# Designing a minibinder against a peptidase C39-like protein

The target is a peptidase C39-like domain-containing protein from diatoms (Bacillariophyta), and the sequence shown may be just one domain of it. Its binding site spans strands, helices and loops, mixing aromatic side chains with charged groups and exposed backbone.

Target sequence: MTQLRPQTSTPHKINQDDFSPGRGNALQAAVASIFGLDLKKVPNFIEMPEGYEAAIQKFCQEGGSDCIKIALQTSDNDSSALERYNGNLCILRGKSPRGDFGHVVVAKRVGDGFEMMHDPHPDGTFLDEGEKFGWCMFFA

Starting binder, 67 residues: MRLVYRYIYEYPKEDYNFDDIDWRVMREAREKVAKLLGVSPSSLSPDSNTVPLPDGRVRLYIYVYLN

Predicted structure:
């Protein structure tokens, strides 16, 4: 019904407000930042009965957009699959700088890498560069 | 990339941690597949997806791609 358009170049800066292990809402905040929505207007996707990927896809499609999740290629950072998304905002999941677990941030695909745009975590440390796997998610 | 292995795990919902469990399992799957195929772990790209089940468990899919 209502059109929901992802931001094209600059995200809003919506922070997560739950930092509990297993309950942190960085993913909810990242989607809110990309769509320019208050946190409470966005579902907490990790708790959704269809799983987070399907829940985000449904959220996008009901708002008139779409999303695609792409596994990051680790061997040489050559990602021809990502070439078409150059300049686009995305969610980027990688290793947390705070420990041996994952974290998501808002990034932009630039060249053969990513420019960090917004960290939903208030410490602003984005991702650890030690392990180079994860996924990214683009919106259109 | 080409999908070479898929793994499925199920956990009680109270034991599942989105940021924690799938990360460790992705790393472990990447290393296991590297040994099975005789390749460097750097040749493999893991991914995951999580689906809550009606009975209160969580299912974790782990995908391992060869670059």

All structures and changes in binding described here are computed by a structure prediction model, and none is measured in a laboratory. Each variant makes one replacement in the reference, meaning the best design so far. A replacement is carried forward only when its variant becomes the new reference.

## 1. F18Y

What happens when Phe18, in a binder loop, gains a hydroxyl?

Prediction: Computed binding holds steady. Phe18 rests against target Ile46 and Tyr52. Tyr18 keeps the Ile46 contact but trades Tyr52 for target Gly22, with which it forms a backbone hydrogen bond. The exchange appears roughly even.

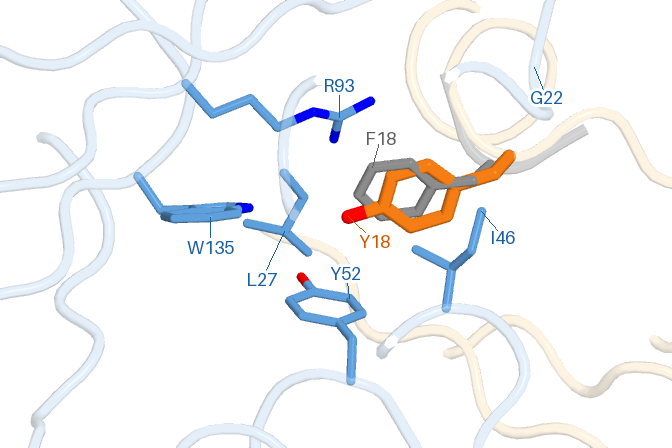
F18Y, with the old side chain in gray, the new one in orange and target residues, including Gly22, Ile46 and Tyr52, in blue. In every panel, a dashed line is a polar contact in that particular model; only those that persist from model to model count as bonds in the text.

## 2. N17Y

How does tyrosine fare in place of the binder's loop residue Asn17?

Prediction: Predicted binding is weaker. Asn17 touches target Gly22 and hydrogen-bonds to its backbone. The variant cannot be placed reliably on the target, so a poor fit for the larger ring is only a guess.

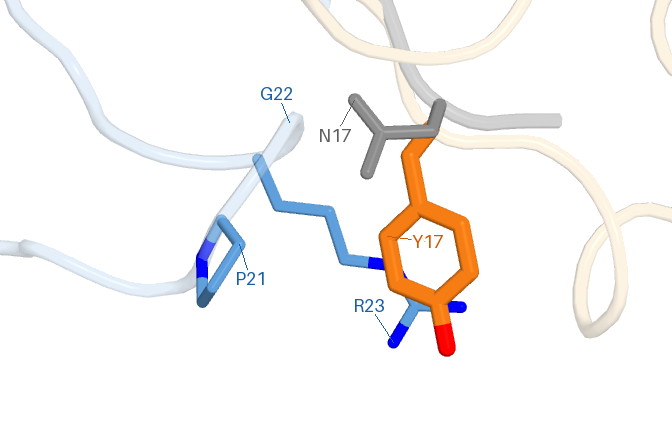
N17Y beside target Pro21, Gly22 and Arg23.

## 3. L44A

What follows from trimming Leu44, in the binder's second strand, to alanine?

Prediction: Computed binding is essentially unchanged. Both residues hydrogen-bond to target Thr74 through their own backbone, which probably explains why the side chain matters little.

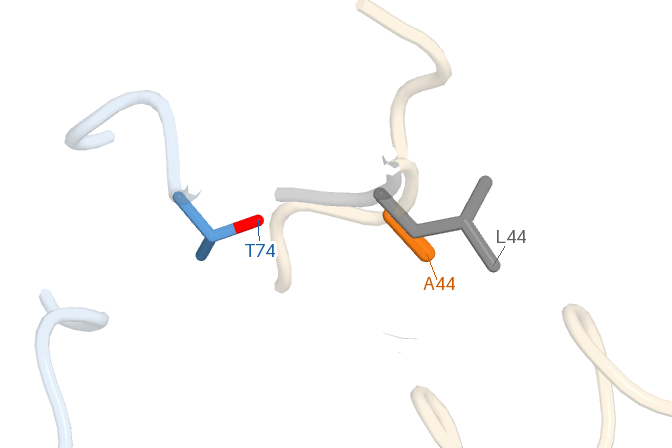
L44A with target Thr74.

## 4. P46L

What if leucine replaces Pro46 in the same strand?

Prediction: Predicted binding stays about level. Proline sits against target Phe133, whereas leucine only grazes that ring and target Ala71, Leu72 and Gly134. Binder Arg27 loses its salt bridge to target Glu131, perhaps offset by binder Phe18 reaching target Arg93.

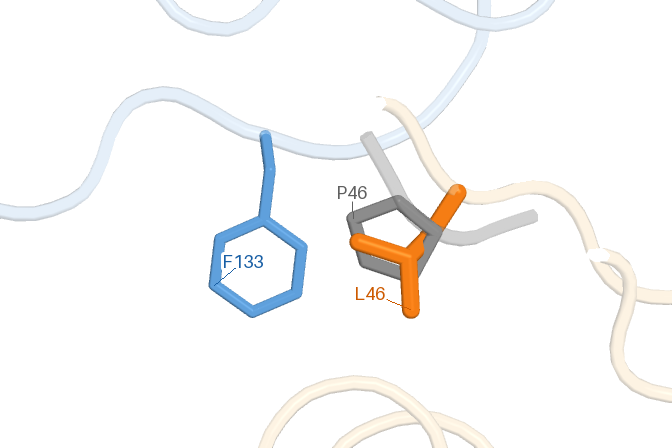
P46L with target Phe133.

## 5. T50S

What does removing a methyl group from Thr50, in the binder's second strand, do?

Prediction: Computed binding goes up, and this variant becomes the reference. Threonine and serine both merely brush target Gly51 and Tyr52, so local contacts do not explain the gain. Elsewhere, binder Phe18 gains contact with target Arg93, and binder Ser45 loses its hydrogen bond to the backbone of target Thr74.

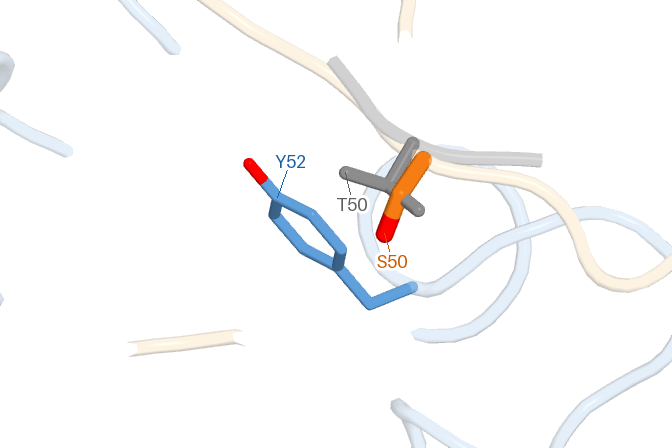
T50S next to target Tyr52.

## 6. F18I

How does branched isoleucine compare with the binder's loop residue Phe18?

Prediction: Predicted binding is weaker. In the reference, Phe18 contacts target Ile46, Tyr52 and Arg93, and its backbone hydrogen-bonds to Arg93. Ile18 retains only Tyr52, suggesting that it cannot span the patch as a ring does.

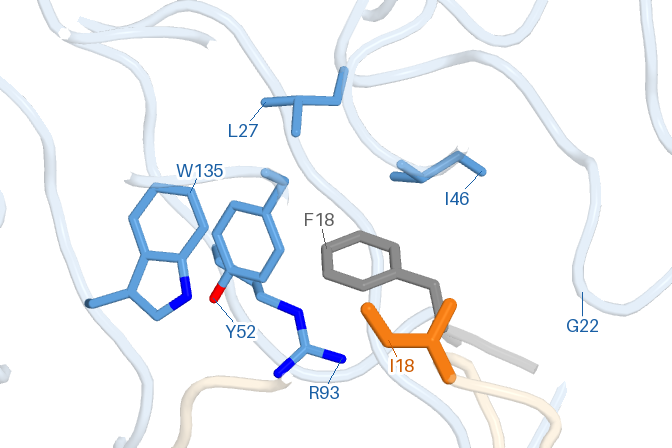
F18I among target Leu27, Ile46, Tyr52 and Arg93.

## 7. F18M

And flexible methionine at the same position?

Prediction: Computed binding goes down sharply. Met18 still reaches target Ile46 and Tyr52 but loses Arg93. Since tyrosine is tolerated while isoleucine and methionine are not, aromatic shape seems to matter beyond hydrophobicity alone.

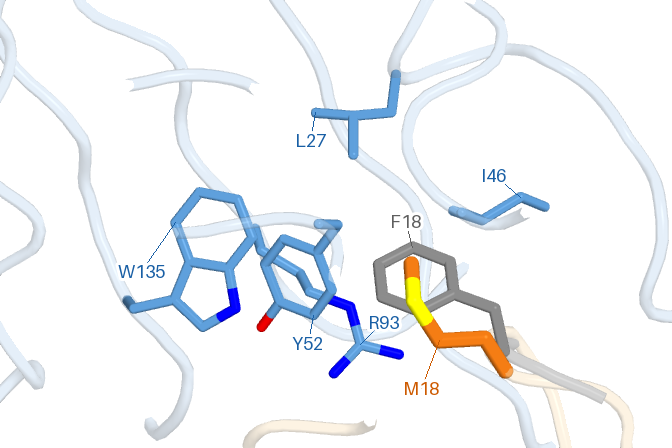
F18M among target Ile46, Tyr52 and Arg93.

## 8. S45I

What happens when Ser45, in the binder's second strand, becomes isoleucine?

Prediction: Predicted binding is much weaker. Serine hydrogen-bonds to the backbone of target Leu72. Isoleucine has no hydroxyl and instead leans on target Ala71 and Gln73, while binder Leu44 loses its backbone bond to target Thr74. Nonpolar contact appears a poor substitute for these bonds.

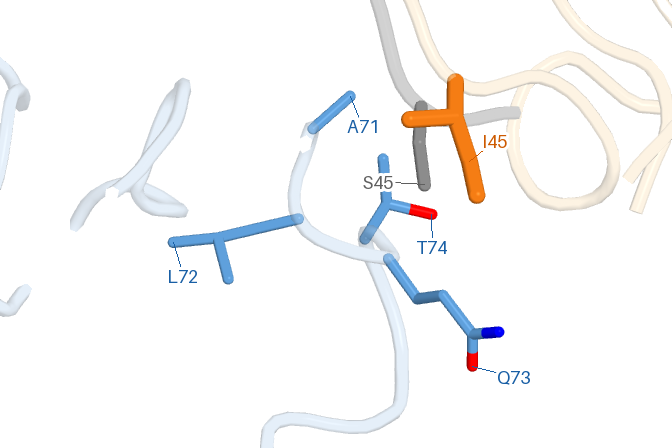
S45I alongside target Ala71, Leu72, Gln73 and Thr74.

## 9. D47Y

What comes of exchanging the charged Asp47 on that strand for tyrosine?

Prediction: Computed binding hardly moves. Aspartate forms a salt bridge with target Lys69 and touches Ala71 and Trp135. Tyrosine gives up the bridge but lies against target Lys69, Ile70, Ala71 and Trp135 and hydrogen-bonds to Glu53, plausibly making up the difference.

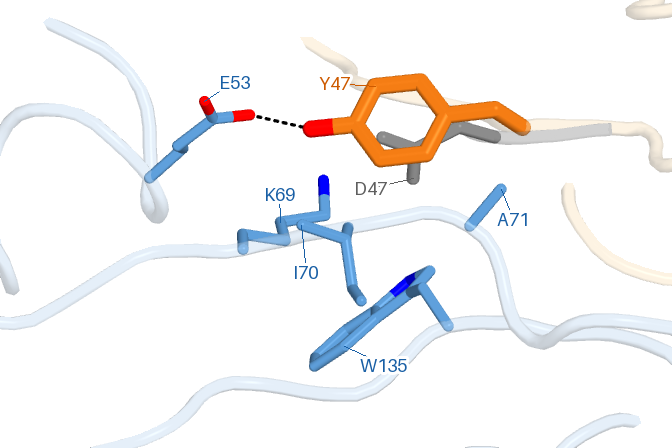
D47Y with target Glu53, Lys69, Ala71 and Trp135.

## 10. N49E

How does glutamate fare in place of Asn49, also in the binder's second strand?

Prediction: Computed binding goes down steeply. Asparagine makes only slight contact with target Tyr52 and Glu53. Glutamate brings a negative charge close to that same Glu53, making repulsion the likely cause.

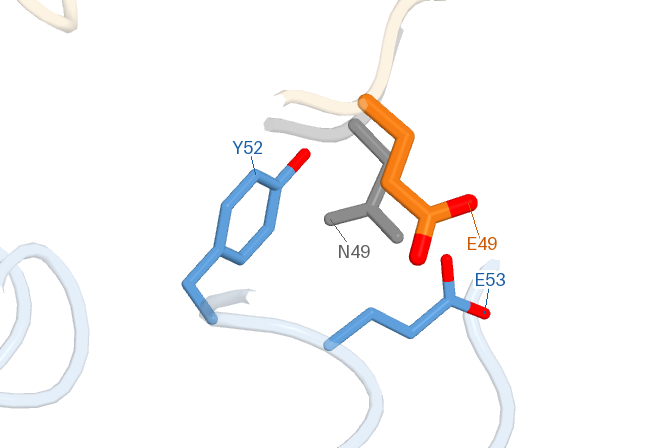
N49E near target Tyr52 and Glu53.

## 11. D19N

What if the binder's loop residue Asp19 becomes a neutral amide?

Prediction: Predicted binding is weaker. Asn19 keeps the backbone hydrogen bond with target Gly102 and adds bonds to target Gly22 and Arg93, but loses aspartate's contact with target Phe101. That loss, or the missing negative charge near Arg93, may outweigh the new bonds.

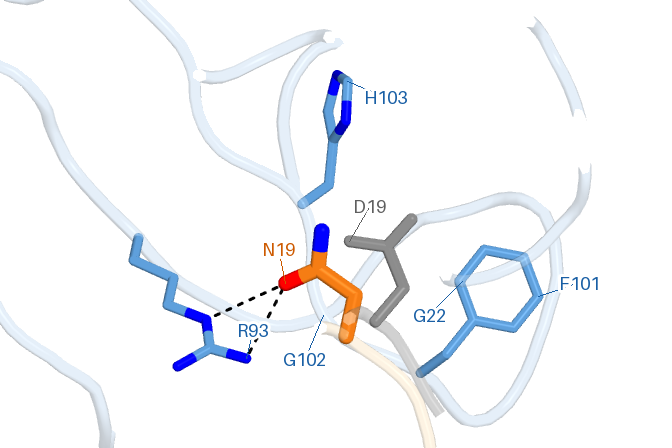
D19N with target Gly22, Arg93, Phe101 and Gly102.

## 12. W23L

What is the effect of leucine at Trp23, in the binder's first helix?

Prediction: Predicted binding is far weaker. Tryptophan spreads across target Gly94, Lys95, Phe101, Gly102 and Phe133, whereas leucine reaches only the phenylalanines. The broad indole ring probably fills space that a smaller side chain leaves empty.

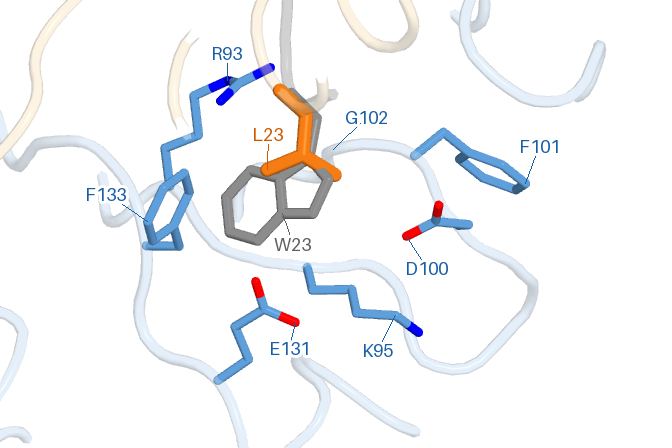
W23L amid target Lys95, Phe101, Gly102 and Phe133.

## 13. D47M

How does methionine do at the binder's strand residue Asp47?

Prediction: Computed binding remains about the same. The salt bridge disappears, but methionine lies along target Lys69, Ile70, Ala71 and Trp135. As with tyrosine, packing seems able to stand in for charge pairing.

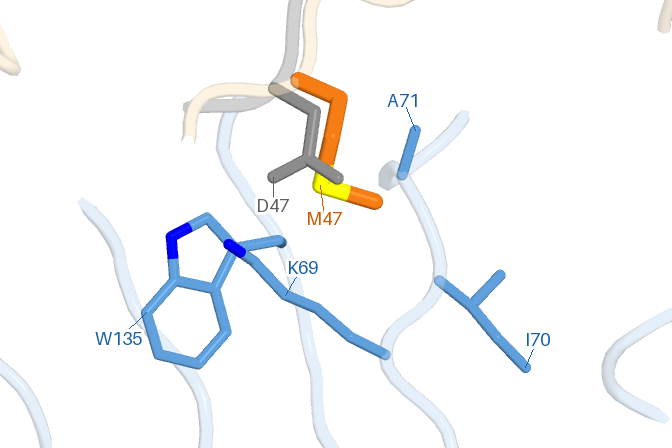
D47M with target Lys69, Ile70, Ala71 and Trp135.

## 14. S50I

What happens when Ser50, in the binder's second strand, becomes isoleucine?

Prediction: Predicted binding is much stronger, making this variant the reference. Serine only skims target Gly51 and Tyr52, while isoleucine settles against Tyr52. Binder Tyr16 also gains packing and a hydrogen bond with target Ile46, and binder Phe18 reaches target Leu27.

Binder Arg27 and Arg30 lose contact with target Phe133, and binder Ser45 loses its bond to target Leu72. The gain may therefore reflect both hydrophobic contact and a shift in the whole interface. Size alone cannot explain it, since serine outperforms the larger threonine.

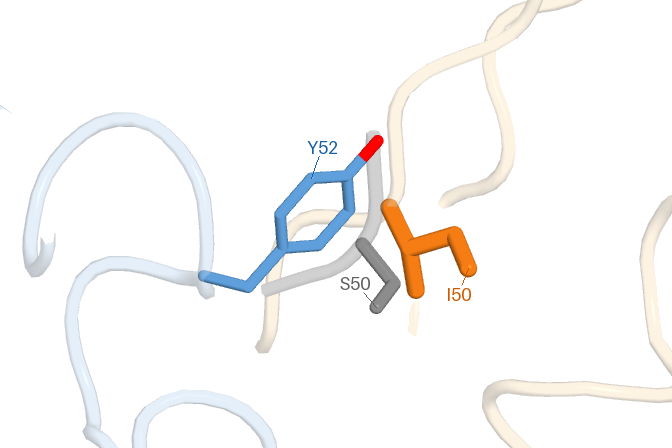
S50I next to target Tyr52.

## 15. M1Q

What does glutamine do in place of Met1, at the binder's N-terminus?

Prediction: Computed binding goes down markedly. Methionine lies against target Ala71 and Gln73, but the more polar glutamine scarcely reaches Gln73. Binder Asp47 also loses target Trp135, and binder Asn49 its hydrogen bond to target Glu53, suggesting that the terminus helps seat the second strand.

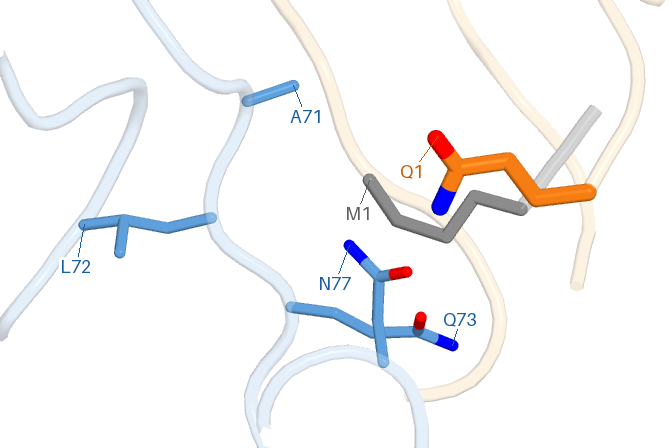
M1Q near target Ala71, Leu72 and Gln73.

## 16. S45V

How does valine compare with the binder's strand residue Ser45?

Prediction: Predicted binding is much weaker. In this reference, serine hydrogen-bonds to the backbone and side chain of target Thr74. Valine only contacts target Gln73, again pointing to a need for the hydroxyl.

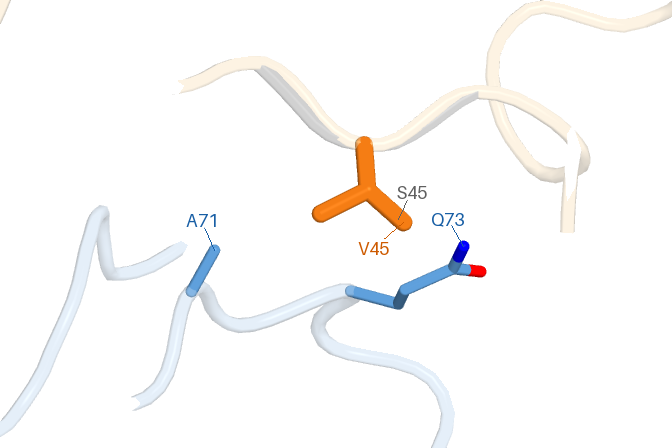
S45V with target Ala71 and Gln73, the old binder overlaid on the new pose.

## 17. S45L

And leucine at the same position?

Prediction: Computed binding goes far down. No dependable bound arrangement emerges, so the new contacts are unknown. Leucine's side chain cannot reproduce serine's bonds to target Thr74, a plausible cause given the isoleucine and valine results.

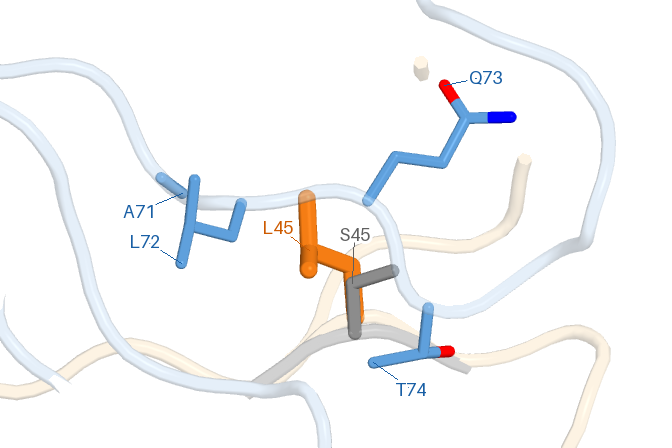
S45L overlaid on the earlier design's pose, with target Ala71, Leu72, Gln73 and Thr74.

## 18. N49D

What if the binder's strand residue Asn49 becomes the similarly sized aspartate?

Prediction: Predicted binding is far weaker. A hydrogen bond to target Glu53 gives way to a close approach of negative charges. Both acidic replacements fare badly here, implicating charge more than length.

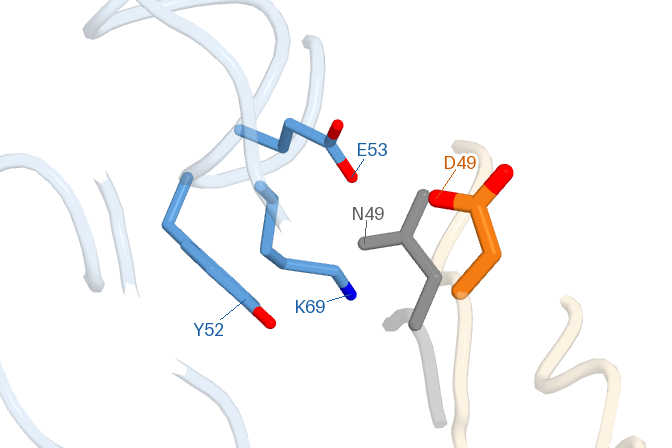
N49D near target Tyr52, Glu53 and Lys69.

## The best design

Variant 14 is the best overall. It differs from the start only by T50I, reached through serine. Its predicted binding is much stronger than the starting design's, and its interface is modelled with confidence.

Final sequence: MRLVYRYIYEYPKEDYNFDDIDWRVMREAREKVAKLLGVSPSSLSPDSNIVPLPDGRVRLYIYVYLN

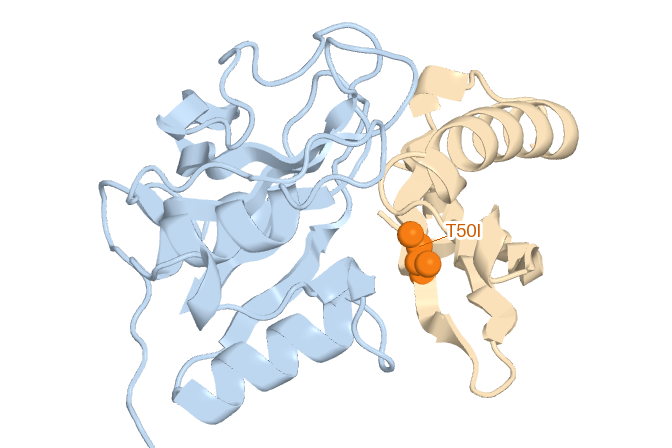
The final complex, with the target pale blue, the binder pale orange and the T50I side chain as orange spheres.

## What this target wants from a binder

The predictions favor hydrophobic anchors of particular shapes. Binder position 18 needs an aromatic ring facing target Leu27, Ile46 and Tyr52, and position 23 suits a broad tryptophan against target Phe101 and Phe133. Isoleucine is preferred at binder position 50, against target Tyr52, and methionine at position 1, against target Ala71 and Gln73.

The favored polar residues are binder Ser45, bonding to the target's Leu72–Thr74 loop, neutral Asn49 beside target Glu53, and Asp19 near target Arg93. Binder Asp22 and Arg27 form modelled salt bridges, though no variant replaces them. Binder positions 44, 46 and 47 tolerate the replacements tried, without gain.

The predictions argue against aliphatic side chains at binder position 45, negative charge at 49, and giving up the rings at 18 and 23. They also disfavor glutamine at 1 and asparagine at 19.